Student: What are we starting from?

Tutor: The target is a ToxB-like N-terminal ascomycota domain-containing protein from the Colletotrichum orchidearum species complex: MARLSHLVFALCAALAQVAPASALQACSVKISSSSGAGGGTCVTGSTSGSIQVPGGPSVAYVVADPCEFTITNGPFDGITGTATKVDKC

The starting design is a 63-residue minibinder: GSGSGSSSASEKRMLKAIRIIRKMMKEGKTEEARSVGKEAAKIYIKAFPDNKAFKEFLKEVES

A model of the two together, with the target as the first chain:
């Protein structure tokens, strides 16, 4: 009769890690000209914006999550843009 | 497409831009998408006045 109740802790740490809610994708946006002038920004999720190319046009763009990118007021000769997935802004 | 085998790469990019702007609207960024969409549509209509999709898009974002 030596096994007396030491069952004080039925504390199941049910740390069921809830799957995290879908996070919005962070995107590094870069606009470059053939002369090497350009600009960049970091955005999260779907957004729009503009980047002034030094000595060139103001380039309007949109990003749709995840990092689907386009220039909206172009095209501009000699100007390219990209959006690259990053962990965070 | 038939009949327009060498349609402008610019026109195809403009149609892509519209698709992306519509995706922004579906994701709840309606005011932002309308703002950028109005400006884009005006440019696209001027560049390709015969493409009805651009005029229809302008009406969509103005409503």
């Amino acid at each position: 009769m030596a096994r007396l109740s030491h069952l004080v802790f039925a504390l199941c740490a049910a740390l069921a890690q809830v799957a995290p809610a879908s996070a919005l994708q962070a995107c590094s946006v870069k606009i470059s000209s053939s002369s090497g002038a350009g600009g960049g920004t970091c955005v999260t999720g779907s957004t729009s914006g503009s980047i002034q190319v030094p000595g060139g046009p103001s380039v309007a763009y949109v990003v749709a999550d995840p990092c689907e990118f386009t220039i909206t007021n172009g095209p501009f000769d000699g100007i390219t843009g990209t959006a690259t997935k990053v962990d965070k802004c | 497409g038939s009949g327009s085998g060498s349609s402008s790469a610019s026109e195809k990019r403009m149609l892509k831009a519209i698709r992306i702007i519509r995706k922004m609207m579906k994701e709840g960024k309606t005011e932002e998408a309308r703002s950028v969409g109005k400006e884009a549509a005006k440019i696209y209509i001027k560049a390709f006045p015969d493409n009805k999709a651009f005029k229809e898009f302008l009406k969509e974002v103005e409503s």

Student: Where do they meet?

Tutor: Two binder helices lie against target strands carrying Thr47, Ser48, Val62 to Ala64 and Glu68 to Ile71. Around these are the target loop residues Ser46, Asp65, Pro66 and Thr72 to Pro75. All structures and binding outcomes here are computed, not measured.

Student: What happens if the binder takes Ser4→Asp in its opening loop, with Ala33→Lys and Tyr44→Leu in helix 2?

Tutor: Predicted binding is greatly reduced, with no reliable pose. Only Tyr44 has steady contacts beforehand, resting against target Thr72 and hydrogen-bonding to its backbone. Leucine's side chain cannot make that bond, though the two new charges may also matter.

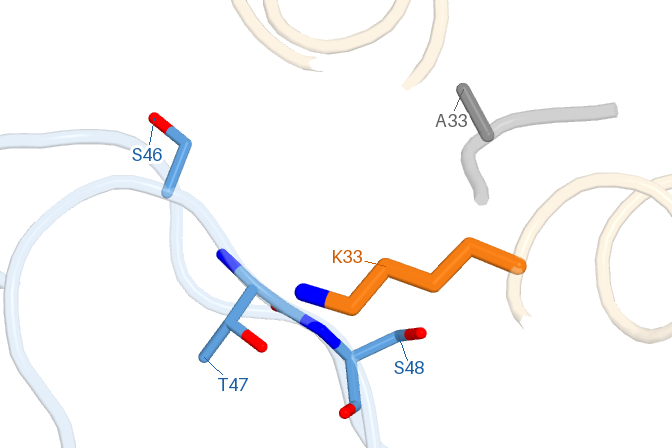
Ala33→Lys, overlaid on the earlier pose near target Ser46, Thr47 and Ser48, with the old side chain gray, the new one orange and target residues blue. These views use one predicted model apiece and draw its polar contacts as dashes; some don't hold up in repeat predictions, and the text doesn't count them.

Student: What about Ala17→Met and Glu27→Arg in helix 1?

Tutor: This mutant scores far below the current lead, still the starting design, and its placement is uncertain. Ala17 grazes target Thr70 and Ile71, where methionine might be crowded. Glu27 hydrogen-bonds to target Ser46, and arginine reverses its charge. Either could be responsible.

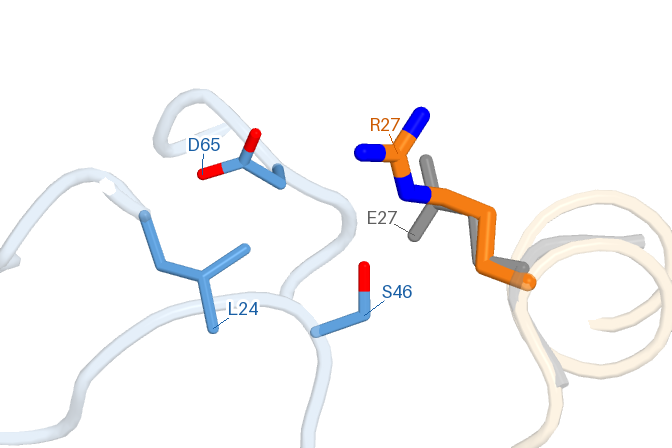
Glu27→Arg, overlaid on the earlier pose beside target Leu24, Ser46 and Asp65.

Student: And Lys29→Ile, between the helices, with Val36→Leu in helix 2?

Tutor: Predicted binding is sharply reduced. Ile29 touches target Ser46 but lacks lysine's hydrogen bond to that backbone. Leu36 keeps valine's contacts with target Val62 and Thr72 but loses Ser48, while the binder's Glu32 lets go of target Thr47. This polar edge seems poorly served by the hydrocarbon replacements.

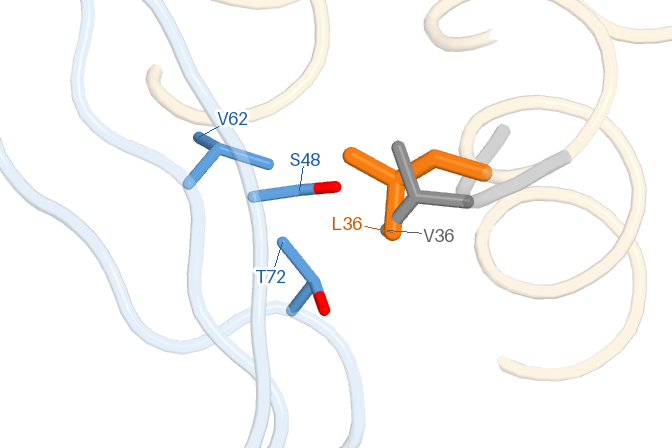
Val36→Leu with target Ser48, Val62 and Thr72.

Student: How do Arg13→Ser in helix 1 and Glu32→Trp in helix 2 fare?

Tutor: They score below the current lead. Ser13 settles against target Pro75. Trp32 covers target Ser46, Thr47, Ser48 and Val62, but glutamate's hydrogen bonds to Thr47 and Ser48 vanish. Helix 1 gains some packing elsewhere, yet Ile20, Ile21 and Lys23 each lose a contact. The broad ring may be a poor trade for those bonds.

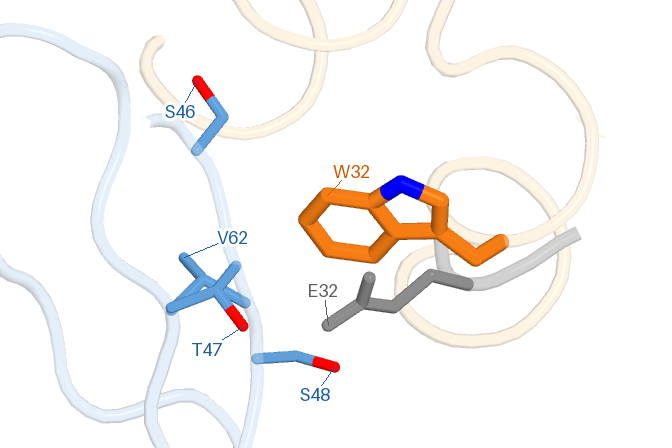
Glu32→Trp with target Ser46, Thr47, Ser48 and Val62.

Student: Suppose helix 1 takes Met24→Leu and Glu27→Gln.

Tutor: Predicted binding is much reduced, and no convincing complex emerges. Met24 lies across target Ser46, Thr47 and Val62, a fit that shorter, branched leucine may not reproduce. Glutamine could still hydrogen-bond to Ser46, but lacks the charge. The two effects cannot be separated.

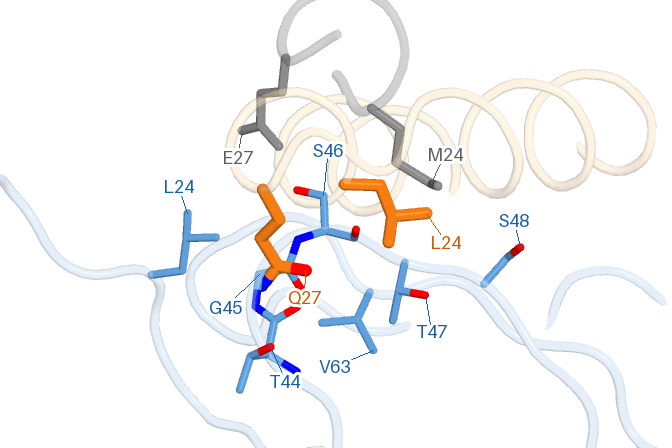
Met24→Leu and Glu27→Gln, overlaid on the earlier pose near target Leu24, Thr44 to Ser48 and Val63.

Student: What do Lys29→Thr and Val36→Ala do?

Tutor: The mutant scores far below the current lead and has no dependable pose. Threonine is probably too short for lysine's bond to the target Ser46 backbone. Alanine offers less surface to target Ser48, Val62 and Thr72 than valine does.

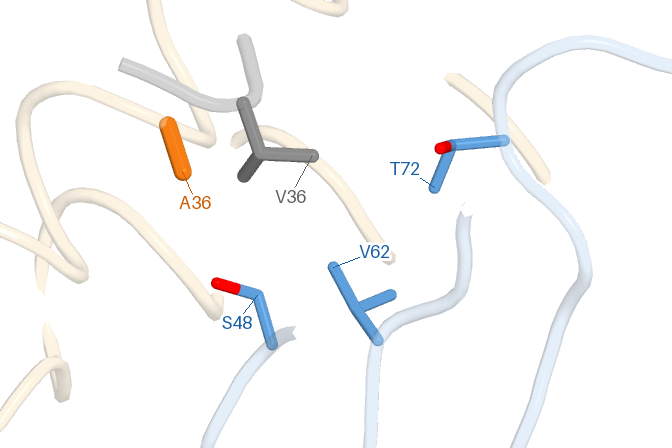
Val36→Ala, overlaid on the earlier pose with target Ser48, Val62 and Thr72.

Student: How about Arg19→Tyr in helix 1 with Tyr44→Ile?

Tutor: Again, predicted binding is greatly reduced and the pose is unresolved. Arg19 only brushes target Glu68, though its positive charge may suit that neighbor. Isoleucine at 44 has neither the ring nor the hydroxyl that tyrosine presents to target Thr72.

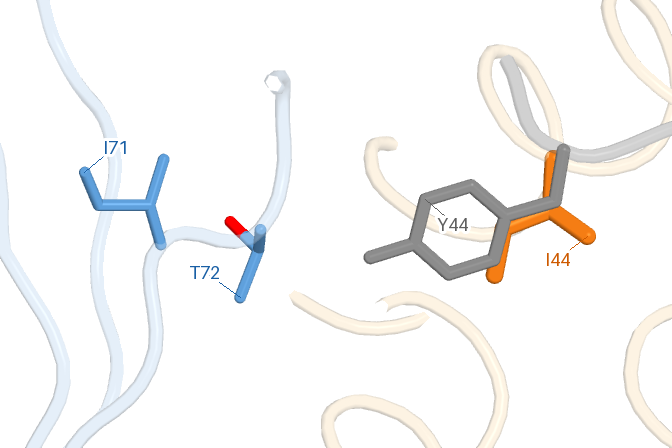
Tyr44→Ile, overlaid on the earlier pose beside target Ile71 and Thr72.

Student: And Glu32→Lys with Tyr44→Phe?

Tutor: That pair scores below the current lead. Phe44 still rests on target Thr72, but without a hydroxyl it loses the backbone bond. Lys32 bonds to target Thr47 but abandons Ser48. The binder's Lys16 gains a bond to the target Phe69 backbone, while Met24 leaves target Val62. The lost hydrogen bonds are a plausible cost.

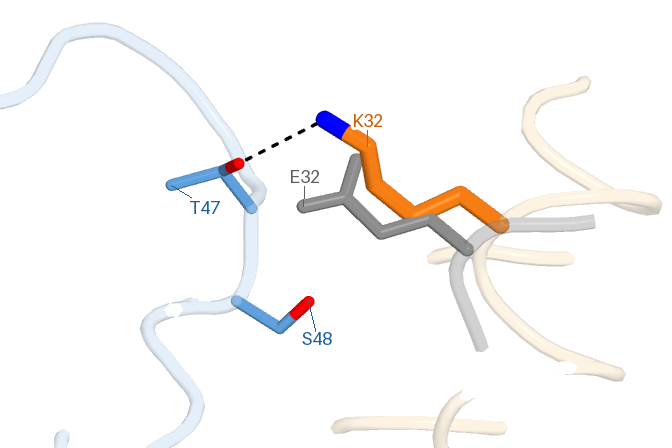
Glu32→Lys with target Thr47 and Ser48.

Student: What comes of Gly1→Ser and Gly5→Pro in the opening loop, together with Val36→Ala?

Tutor: Predicted binding is improved, and this becomes the current lead with all three mutations. Neither loop position holds the target steadily, before or after. Ala36 only skims target Ser48 and Val62 and leaves Thr72, so the contacts don't explain the gain. Alanine is evidently tolerated here, which casts suspicion on Lys29→Thr in the earlier pairing, although the loop differs too.

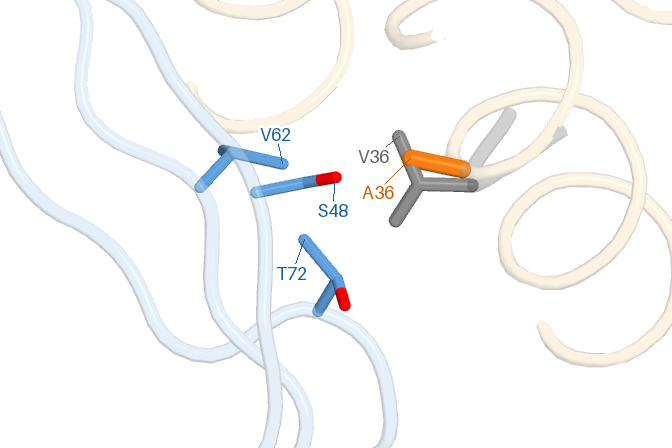
Val36→Ala with target Ser48, Val62 and Thr72.

Student: On that background, what about Ala17→Pro and Tyr44→Phe?

Tutor: The mutant scores far below the current lead, with no trustworthy placement. Ala17 sits lightly against target Thr70 and Thr72. Proline lacks the backbone NH that a helix uses and may distort helix 1, while phenylalanine again removes the hydroxyl that bonds to Thr72.

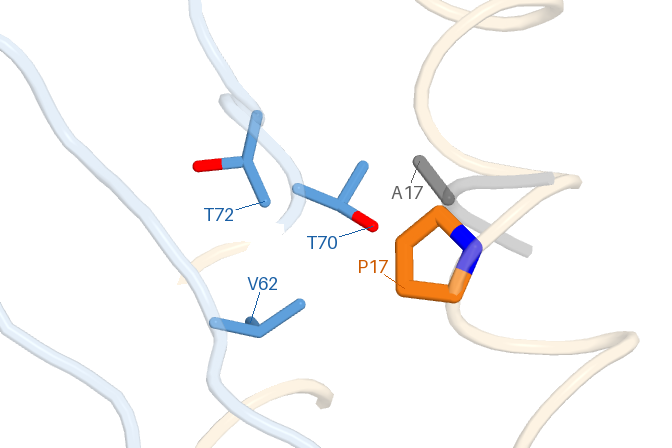
Ala17→Pro with target Val62, Thr70 and Thr72.

Student: And Lys16→Val in helix 1 with Tyr44→His?

Tutor: Predicted binding is sharply reduced. Where lysine grazes target Phe69, Val16 presses against target Glu68 and Thr70. His44 loses the Thr72 bond and only skims target Thr72 and Gly74. The binder's Ala40 picks up Thr72, but Ile20, Lys23 and Met24 each shed a contact, suggesting that helix 1 sits less snugly.

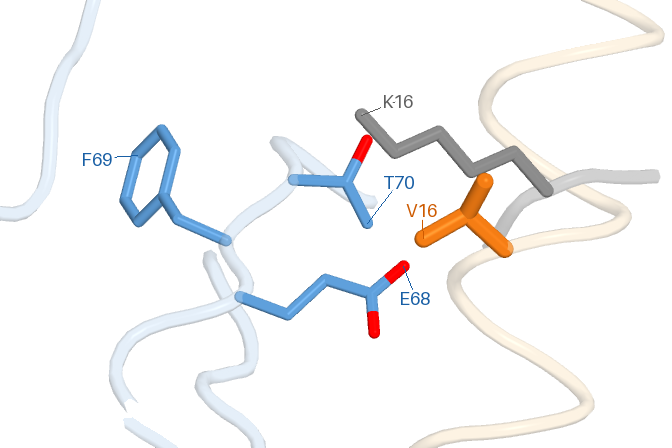
Lys16→Val with target Glu68, Phe69 and Thr70.

Student: What if helix 1 carries Met14→Glu and Lys23→Leu?

Tutor: It scores far below the current lead, and no clear pose forms. Lys23 lies against target Ala64, hydrogen-bonds to the Asp65 backbone and forms a salt bridge with Glu68. Leucine can supply neither polar interaction. Met14 merely brushes target Gly74, but glutamate there could also upset the binder's fold.

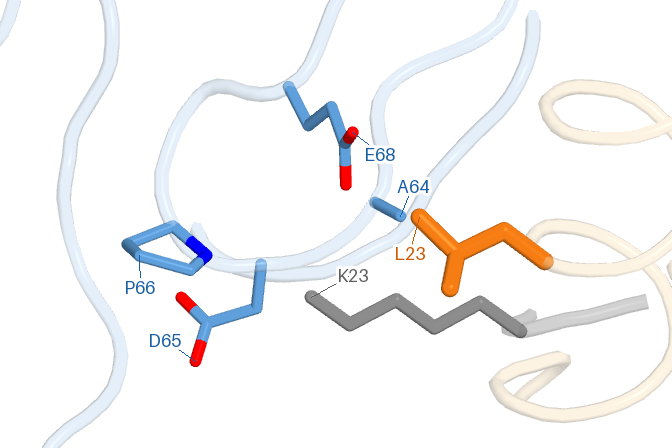
Lys23→Leu, overlaid on the earlier pose with target Ala64, Asp65, Pro66 and Glu68.

Student: How do Ser10→Phe and Lys16→Glu in helix 1 fare alongside Glu32→Arg?

Tutor: Predicted binding is reduced. Phe10 gains packing against target Pro75, and Ala17 against target Thr70, but Glu16 has no steady partner. Arg32 keeps the bonds to target Ser48 and loses Thr47. The binder's Ile20 also leaves target Val62, Ala64 and Phe69, so gains at the rim may not repay losses at the center.

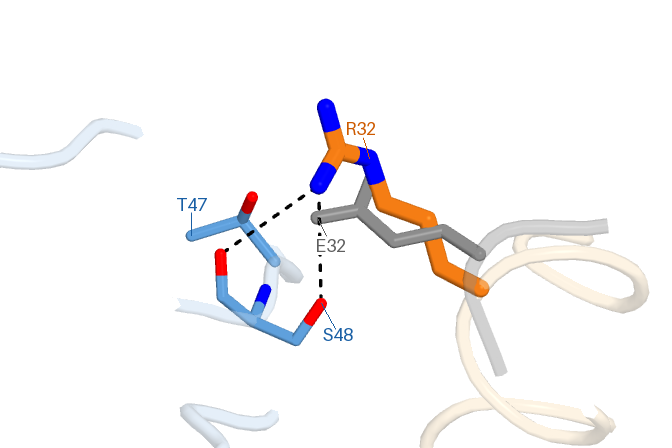
Glu32→Arg with target Thr47 and Ser48.

Student: What about Ile20→Tyr and Lys23→Arg in helix 1?

Tutor: This mutant scores far below the current lead and cannot be placed reliably. Ile20 nestles among target Val62, Ala64, Glu68, Phe69 and Thr70, where tyrosine may be too large. Arginine keeps the charge facing target Glu68 but changes the bonding geometry, so it may contribute too.

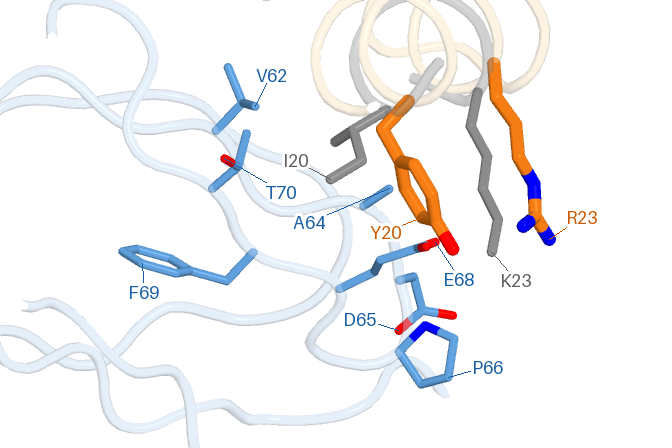
Ile20→Tyr and Lys23→Arg, overlaid on the earlier pose with target Val62, Ala64 to Pro66 and Glu68 to Thr70.

Student: And Thr30→Val with Ala47→Gln, both in helix 2?

Tutor: The pair scores above the current lead and is carried forward. Neither original residue has a steady target contact, and Val30 has none either. The longer Gln47 just reaches target Gly74 and Pro75. That light touch might help, as might a change within the helix, but neither mutation is tested alone.

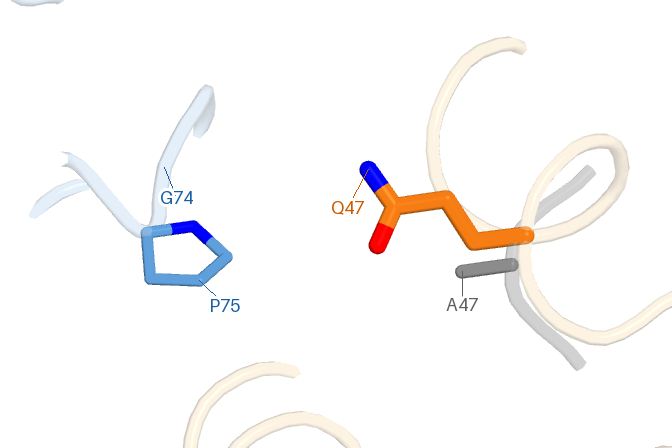
Ala47→Gln with target Gly74 and Pro75.

Student: What do Ser2→Gln in the opening loop and Ile18→Met in helix 1 do?

Tutor: Predicted binding is reduced. Neither position steadily touches the target, before or after, yet Tyr44 loses its packing against target Thr72. An indirect shift is possible, but the contacts don't reveal its cause.

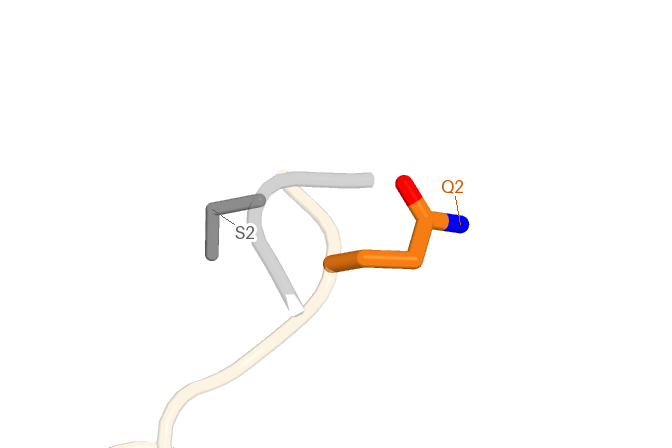
Ser2→Gln, with no target residue close enough to be drawn.

Student: Which design is best overall?

Tutor: The one carrying Gly1→Ser, Gly5→Pro, Thr30→Val, Val36→Ala and Ala47→Gln. It scores above the start and has a confidently predicted interface: SSGSPSSSASEKRMLKAIRIIRKMMKEGKVEEARSAGKEAAKIYIKQFPDNKAFKEFLKEVES

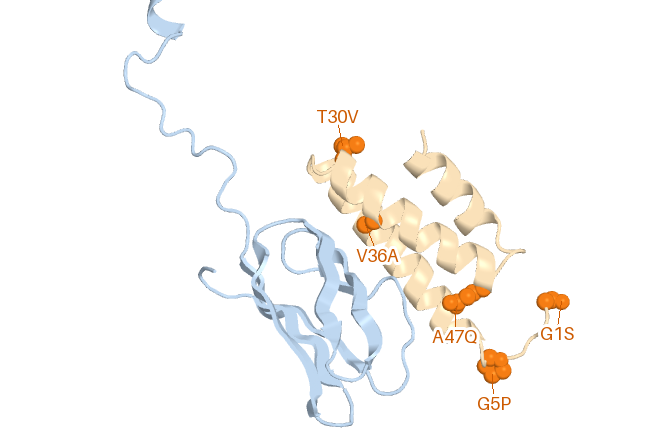
The final complex, with the target pale blue, the binder pale orange and side chains that differ from the start as orange spheres.

Student: So what does this target want from a binder?

Tutor: The predictions favor a compact hydrophobic center: binder Ile20, Ile21 and Met24 around target Val62, with Ile20 and Met24 also reaching Ala64. Around it they favor precise polar partners. Lys23 meets target Glu68 and the Asp65 backbone, and Lys16 bonds to the target Phe69 backbone. Glu27 and Lys29 engage target Ser46, while Glu32 bridges target Thr47 and Ser48. On the other side, Ile43 rests on target Asn73, and Tyr44 offers both ring and hydroxyl to target Thr72.

The predictions disfavor mutants that swap those polar partners for hydrocarbons, reverse their charges, enlarge position 20 or put proline within helix 1. Position 36 can be small, and the modelled gains come with changes mostly outside the main contacts. Because every mutant combines mutations, each single-position preference remains an inference.